Shaping a minibinder against an ABM domain-containing protein

The target, an ABM domain-containing protein from Actinomycetota: MHARVSTYDTDDADRLMEGFESVTEQLEQIEGFSHAYFMVDRESGKAVSITIWESEDALTASSSKADELRKQGTQSTGTSIKSVDHYEIGQIVGTPSASGAQ

The starting design, a 74-residue minibinder: VSEETREALARMSVEELESQLVGAKATRQILSTMYAKDDDDDQKPFLAKAINSVSALIMAIRAELRRQEEAANQ

Folding the sequences together gives this model.
């Protein structure tokens, strides 16, 4: 699995979360999309978005649309995008379907 | 986790919950990697809170899986 991780500073955490929610449907429709996770800390004004993709090709191909959605979701929220990085996800310990999960 | 999150998990099938668990564990691993590599002291407290929140989500998913297994055995 591969991920795109974006970090943010925001003046309005509630508005930012609404912005993230507003683009969820479009995000889910992109080919190779797996999961997304959005987190905002109201105390510090920091946030992170993590989108997980089925392959490196899907991650790379989604970049243009993901940039578009990120701008749309953060628009008019008092939010600045601090970084956008790509990760390859290594071994995930405790795989749920493994015989030793329980 | 919020009550809204628990209600959303309760509407999921076992297969959906297992997929969410894989995604949540992957997310925690990414956040932990960011925390270990972060040289900006300003971001570490936020990353710690994020890791804790995802850990709580993982626990909630596991609890819901257990609840559905118990209900199926009645």
């Amino acid at each position: 699995m591969h991920a795109r991780v974006s970090t943010y500073d925001t003046d309005d955490a509630d508005r930012l979360m609404e912005g993230f929610e507003s683009v969820t449907e479009q995000l889910e429709q992109i080919e190779g999309f797996s999961h997304a996770y959005f987190m905002v800390d109201r105390e510090s004004g920091k946030a992170v978005s993590i989108t997980i993709w089925e392959s490196e090709d899907a991650l790379t191909a989604s970049s243009s649309k993901a940039d578009e959605l990120r701008k749309q979701g953060t628009q008019s929220t008092g939010t600045s995008i601090k970084s956008v990085d790509h990760y390859e996800i290594g071994q995930i310990v405790g795989t749920p379907s493994a015989s030793g999960a329980q | 986790v919020s009550e809204e999150t628990r209600e959303a998990l309760a509407r999921m099938s076992v297969e959906e919950l297992e997929s969410q668990l894989v995604g949540a564990k992957a997310t925690r691993q990414i956040l932990s990697t960011m925390y270990a590599k972060d040289d900006d002291d300003d971001q570490k407290p936020f990353l710690a809170k994020a890791i804790n929140s995802v850990s709580a989500l993982i626990m909630a998913i596991r609890a819901e899986l257990r609840r559905q297994e118990e209900a199926a055995n009645q």

The site lay across the target's strands and neighboring loops. From the binder's second helix, A26, I30, L31 and M34 covered a greasy patch formed by the target's V5, M39, I50 and I89, while S19 hydrogen-bonded to the target's H35. From the third helix, F46 lay against the target's D41, K46, A47 and V48, flanked by salt bridges from the binder's D42 and K49. All structures and outcomes here were computed, not measured in an experiment. Mutations always refer to the binder.

1. The mutant S19G, V22E, K25Y ranked worse than the starting design. It had no reliable modelled position on the target, so its contacts could not be read. Glycine removed the hydroxyl beside the target's H35, glutamate put a charge where valine had met the target's M1, and tyrosine added bulk near the target's I92.

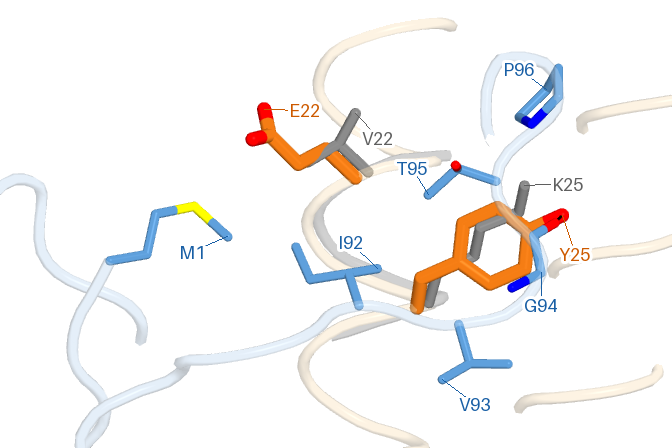
K25Y and V22E near the target's M1 and I92 to P96, with old side chains gray, new ones orange and target residues blue. In every panel, a dashed line is a polar contact in that particular model; only those that persist from model to model count as bonds in the text.

2. S19A, G23S and Q29D were predicted to destabilize the complex greatly, and the binder's placement became uncertain. G23 had sat close to the target's H35 and I52, and Q29 beside its G90 to I92. Aspartate may have been a poor fit near backbone carbonyls.

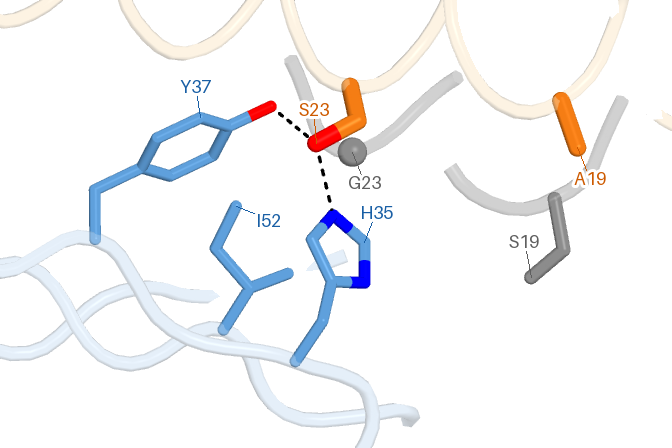
G23S and S19A with the target's H35, Y37 and I52.

3. Combining I30N, F46D and A50R gave a far worse ranking and no trustworthy arrangement. All three put polar groups on the binder's greasy face. I30 had covered the target's I50 and I89, and an aspartate replacing F46 would have faced the like-charged D41 of the target.

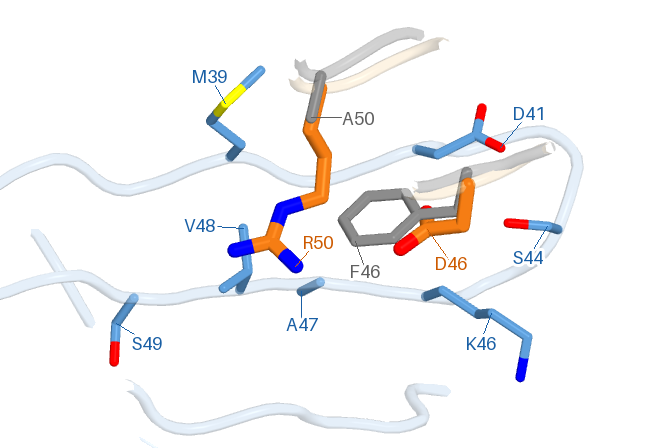
F46D and A50R, laid onto the earlier design's pose, by the target's M39, D41 and V48.

4. The mutant S19V, K49A, L57Y was expected to reduce affinity sharply. The model could not settle on a complex. Valine lacked serine's hydroxyl for the target's H35, alanine could not keep K49's salt bridges to the target's D41 and E43, and tyrosine enlarged the residue touching the target's Y37.

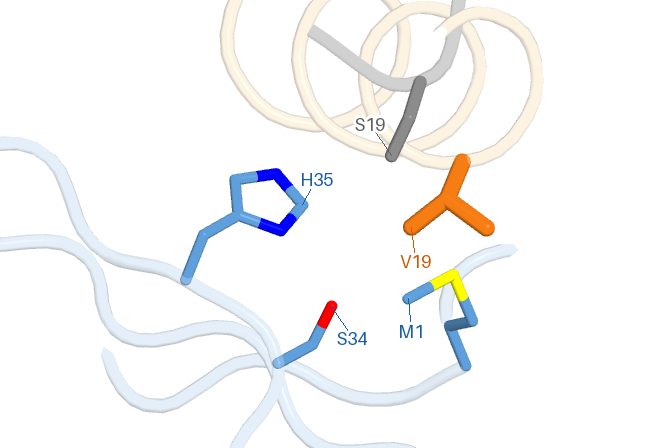
S19V beside the target's M1, S34 and H35.

5. With E18I, Q29N and L31F, the design ranked far worse, again without a dependable fit. E18 had made no lasting contact and Q29 only a faint one. L31, however, had nestled against the target's M39 and I50, where a rigid ring may have lacked room.

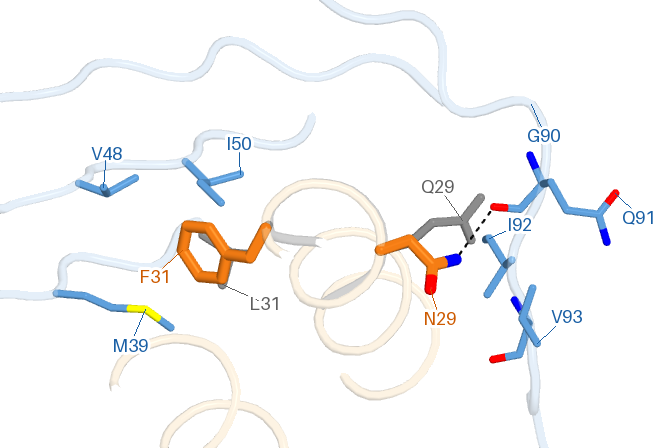
L31F and Q29N with the target's M39, V48, I50 and G90 to V93.

6. G23A, K25M and T27A were predicted to stabilize the complex greatly, and this mutant became the best design so far. Where glycine had only grazed the target, A23 rested against its H35 and Y37. M25 lay along the target's G94 and T95, whereas lysine had just brushed I92. A27 kept threonine's contact with the target's Y37 and added I50. The binder's A26 also reached the target's I92, I30 reached V5, and Q29 hydrogen-bonded to the backbone of V93, although S19 lost its backbone bond to H35. Small, helix-favoring alanines and a flexible nonpolar methionine probably seated the helix more snugly, but their shares could not be separated.

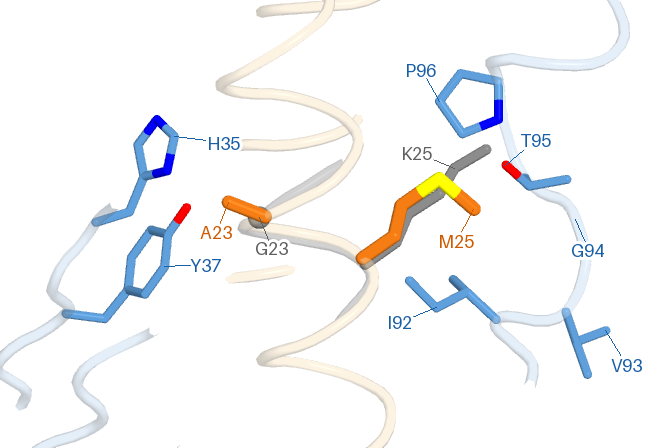
K25M and G23A against the target's H35, Y37 and I92 to P96.

7. Next came L31S, M34R and F46H, which ranked far worse than the new best. No convincing complex emerged. Each swapped a hydrophobic side chain for a polar one, plausibly leaving the target's V5, M39, V48 and I50 poorly covered.

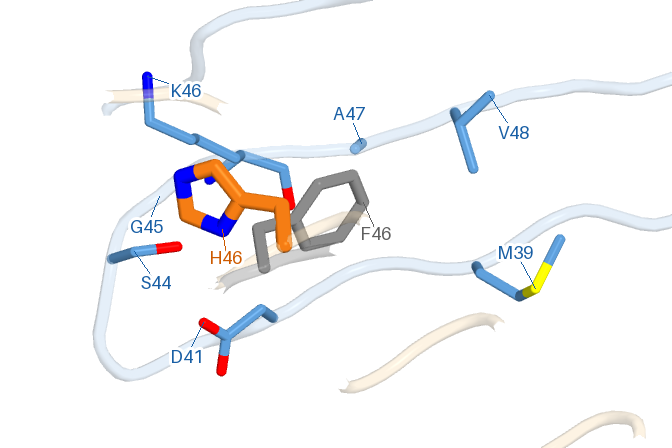
F46H, laid onto the earlier design's pose, near the target's D41 and K46 to V48.

8. For I30V, Q43L and F46W, a large drop in affinity was expected, and the binding geometry was unresolved. Valine shortened a side chain that had touched the target's V5, I50, Y87 and I89. Tryptophan enlarged the ring by the target's V48, and leucine removed an amide near its K82. Shape may have mattered as much as greasiness.

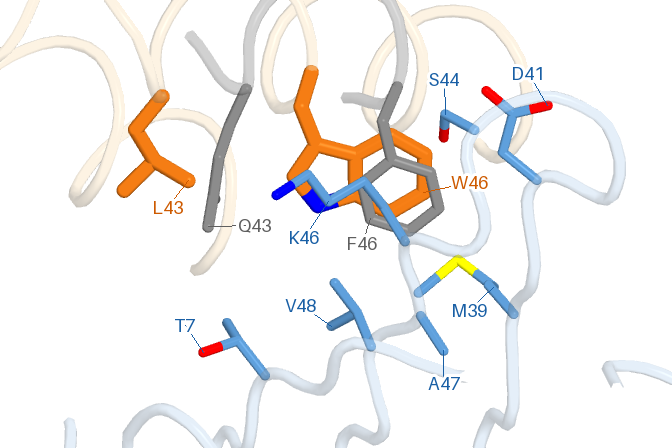
F46W and Q43L with the target's T7, D41 and K46 to V48.

9. The mutant Q20N, A23G, M25K ranked worse. Back as glycine, position 23 only skimmed the target's H35 and Y37, and K25 leaned on the target's I92 instead of G94 and T95. The binder's R62 also lost its bond to the backbone of the target's G94. Backbone hydrogen bonds gained by N20 and S19, to the target's Y37 and H35 respectively, apparently did not compensate.

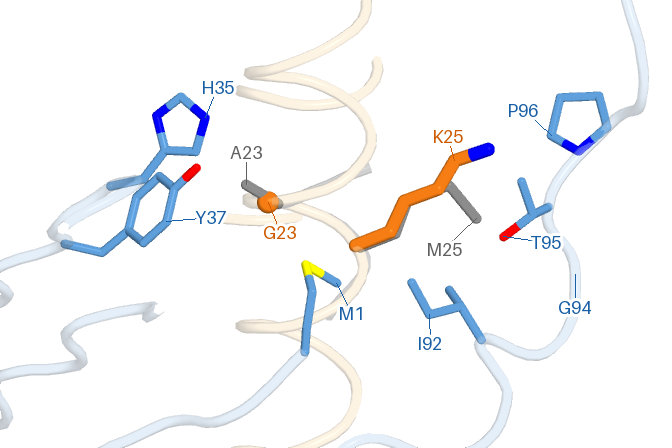
M25K and A23G with the target's H35, Y37, I92, G94 and T95.

10. Q29W, L31Y and F46K were predicted to destabilize the complex severely, leaving its structure in doubt. Tryptophan replaced an amide that had bonded to the backbone of the target's Q91 and V93. Tyrosine may have crowded the target's M39, V48 and I50, and lysine brought a positive charge toward the target's K46.

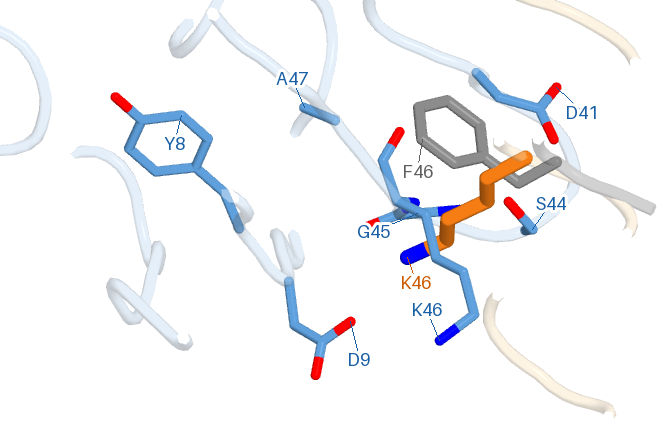
F46K, laid onto the earlier design's pose, near the target's D9, D41 and K46.

11. Introducing A23S, A26W and Q29W was expected to reduce affinity. S23 hydrogen-bonded to the target's H35 and Y37, W26 added the target's M1 to alanine's partners, and W29 lay on the target's I89. However, Q29's backbone bonds disappeared, as did the binder's contacts from L21 to P96, V22 to M1 and M25 to G94. The large rings may have pushed the target's loop away.

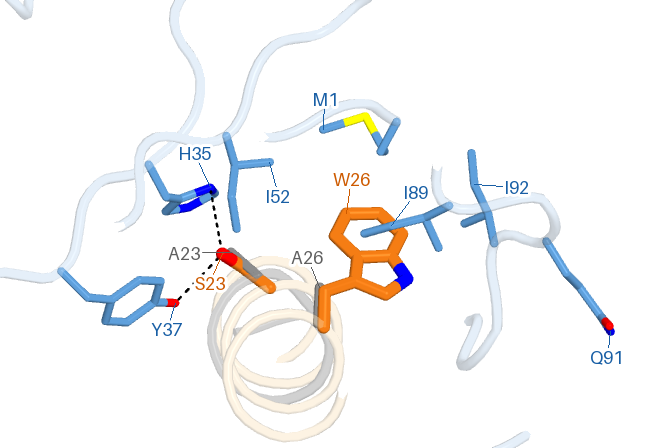
A26W and A23S with the target's M1, H35, Y37, I89 and I92.

12. The mutant Q29S, M34I, K49Y ranked far worse. Serine seemed too short to bond to the backbone of the target's Q91 and V93. Tyrosine still touched the target's D41 but lacked the charge to pair with it or E43. Although I34 added the target's Y87, the binder's I30 slipped off V5 and I50, and L31 off M39.

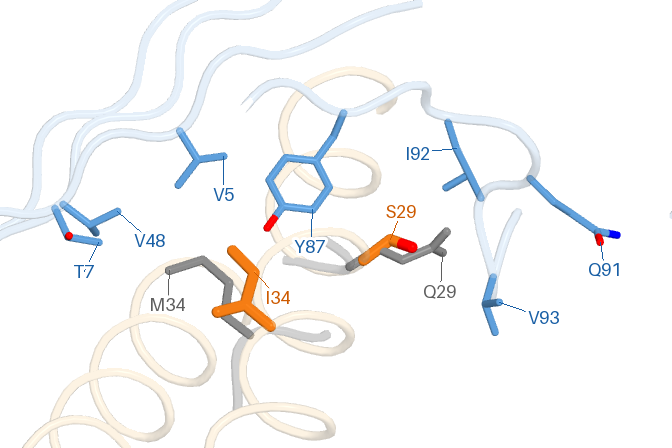
M34I and Q29S with the target's V5, Y87 and Q91 to V93.

13. Strong destabilization was predicted for F46G, K49R and E69D, and the binder could not be placed reliably. Arginine kept its position's charge and E69 had been peripheral, so suspicion fell on glycine, which stripped the ring from the target's K46 to V48 and tends to weaken helices.

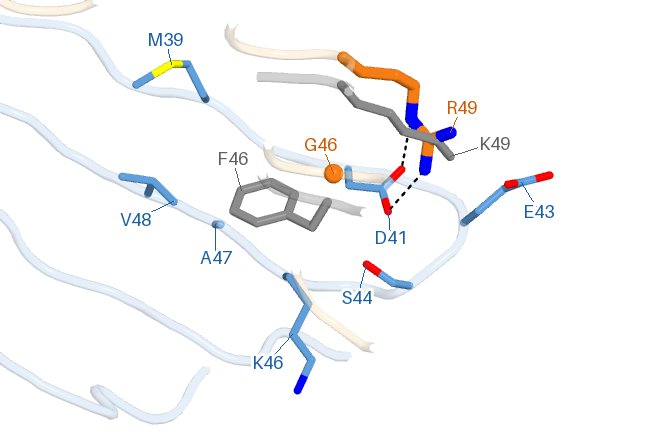
F46G and K49R by the target's D41, E43 and K46 to V48.

14. M25K, A27T and Y35F together ranked worse. Lysine left the target's G94 and T95 and only brushed I92, while threonine kept the target's Y37 but lost I50. The binder's R62 again let go of the target's G94. Position 35 made no steady contact with either side chain.

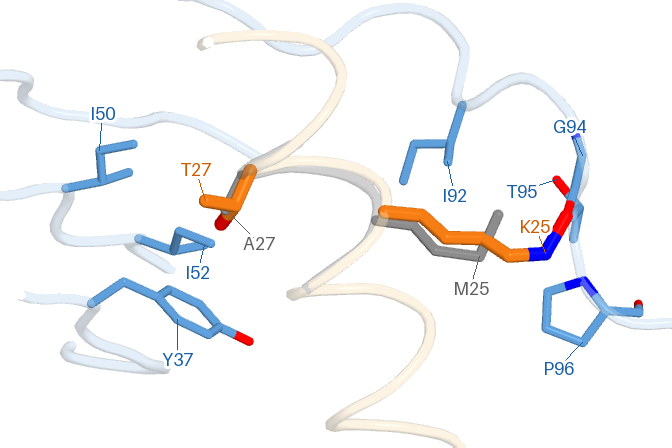
M25K and A27T with the target's Y37, I50, I92, G94 and T95.

15. Pairing M25K and A27T with A63S was expected to reduce affinity. Positions 25 and 27 lost the same contacts as before, and the binder's L21, Q29 and K49 loosened against the target's P96, V93 and D41. Position 63 was off the interface, so the repeated result suggested that M25, A27 or both mattered.

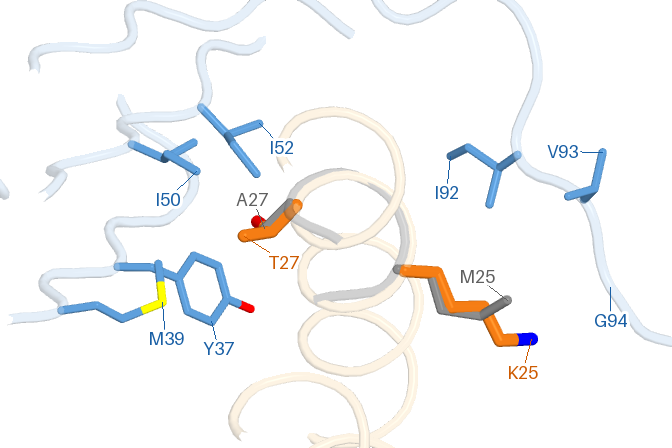
M25K and A27T beside the target's Y37, I50 and I92 to G94.

16. The mutant S19G, D42E, L57Y ranked about the same and was not carried forward. Glycine gave up the hydrogen bond to the target's H35, E42 kept the salt bridge to the target's K46, and Y57 rested on the target's Y37 as leucine had. The binder's I30 lost the target's I50. This tolerance suggested that the other mutations were behind the declines in mutants 1 and 4, although the background differed.

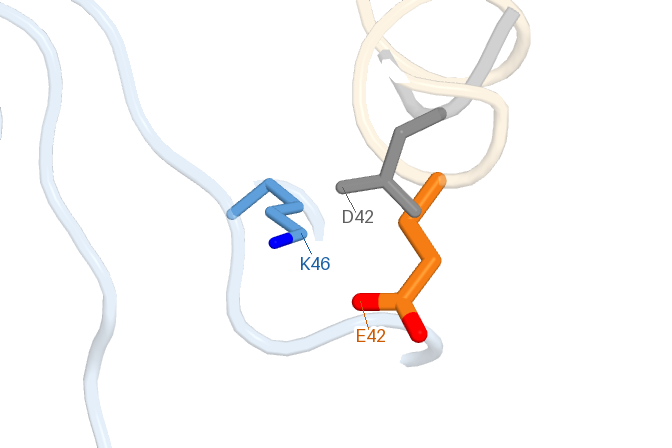
D42E opposite the target's K46.

17. With A23E, A24G and F46Y, the complex was predicted to be much less stable, and no credible arrangement was found. Glutamate put a long, charged side chain into a close fit with the target's H35 and Y37. Glycine removed A24's methyl from the target's Y37, and tyrosine added a hydroxyl to the ring near its K46 to V48.

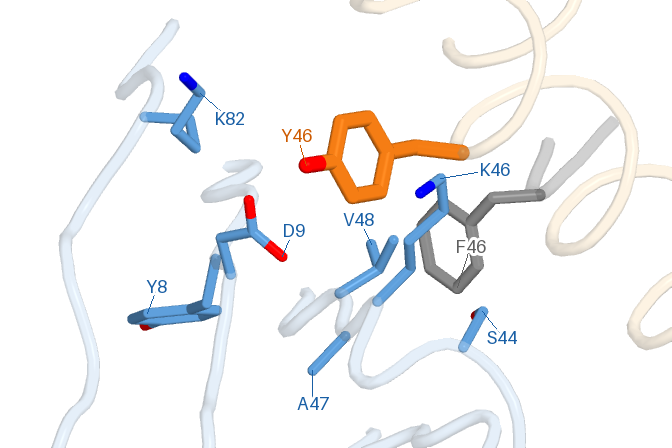
F46Y among the target's Y8, D9, K46, V48 and K82.

18. V22A, M25V and I30G ranked far worse. A22 still touched the target's M1, but V25 lost steady contact and G30 hardly reached the target's V5, Y87 and I89. The binder shifted, perhaps to fill the gap. Its Q29, T33 and M34 found the target's I89, Y87 and T7, while Q29's backbone bonds and A26's contact with I92 vanished.

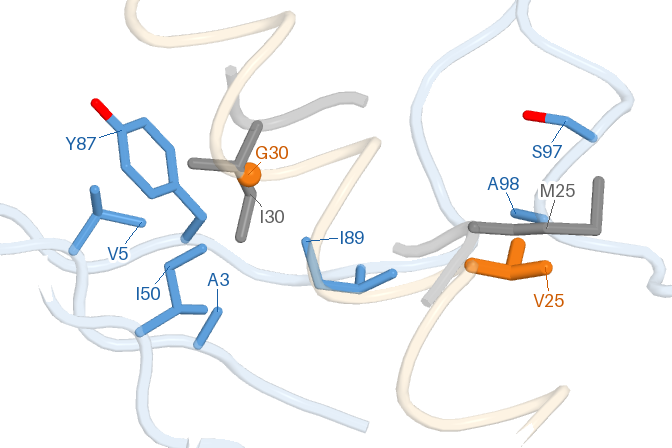
M25V and I30G with the target's V5, I50, Y87 and I89.

19. The mutant Q20N, V22R, D38E was expected to enhance affinity and became the best design so far. The contacts did not explain why. Like glutamine, N20 only grazed the target's H35 and Y37. R22 touched the target's M1 more lightly than valine had and brushed I92, and E38 sat in a binder loop without steady contact. The binder's I30 even lost the target's I50, and D42 its salt bridge to the target's K46.

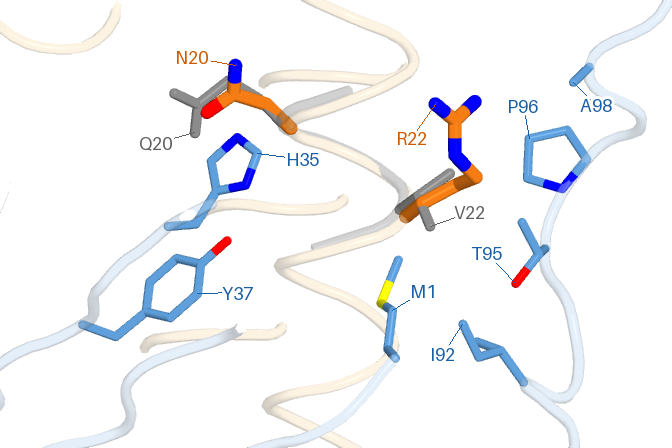
V22R and Q20N near the target's M1, H35, Y37 and I92.

Mutant 19 was the overall best, carrying Q20N, V22R, G23A, K25M, T27A and D38E. It ranked far better than the start, with a confidently predicted interface.

The final sequence: VSEETREALARMSVEELESNLRAAMAARQILSTMYAKEDDDDQKPFLAKAINSVSALIMAIRAELRRQEEAANQ

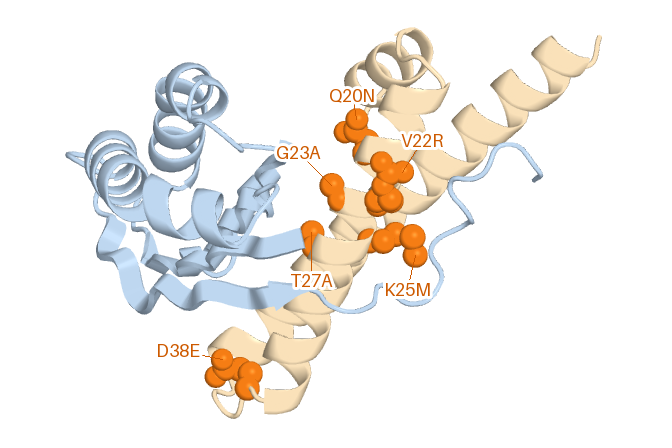
The final complex, with the target pale blue, the binder pale orange and side chains that differ from the start as orange spheres.

Because mutations always came in groups, lessons about single positions remain inferences. The predictions favor small alanines at binder positions 23, 24, 26 and 27, close against the target's H35, Y37, I50, I89 and I92. Along the target's Q91 to P96 loop, they favor a long nonpolar M25, supported by L21, with Q29 and R62 hydrogen-bonding to the backbone.

Over the target's V5, M39, V48, I50, Y87 and I89, the predictions favor the hydrophobic I30, L31 and M34, with F46 alongside and a positive K49 facing the target's D41 and E43. Every mutant that altered position 30, 31, 34, 46 or 49 ranked far worse, even with conservative swaps. Positions 19, 42 and 57 looked more forgiving. The changes to avoid appear to be polar groups or gaps in the greasy center, bulky rings where the helix lies close to the target, and the loss of Q29's backbone bonds.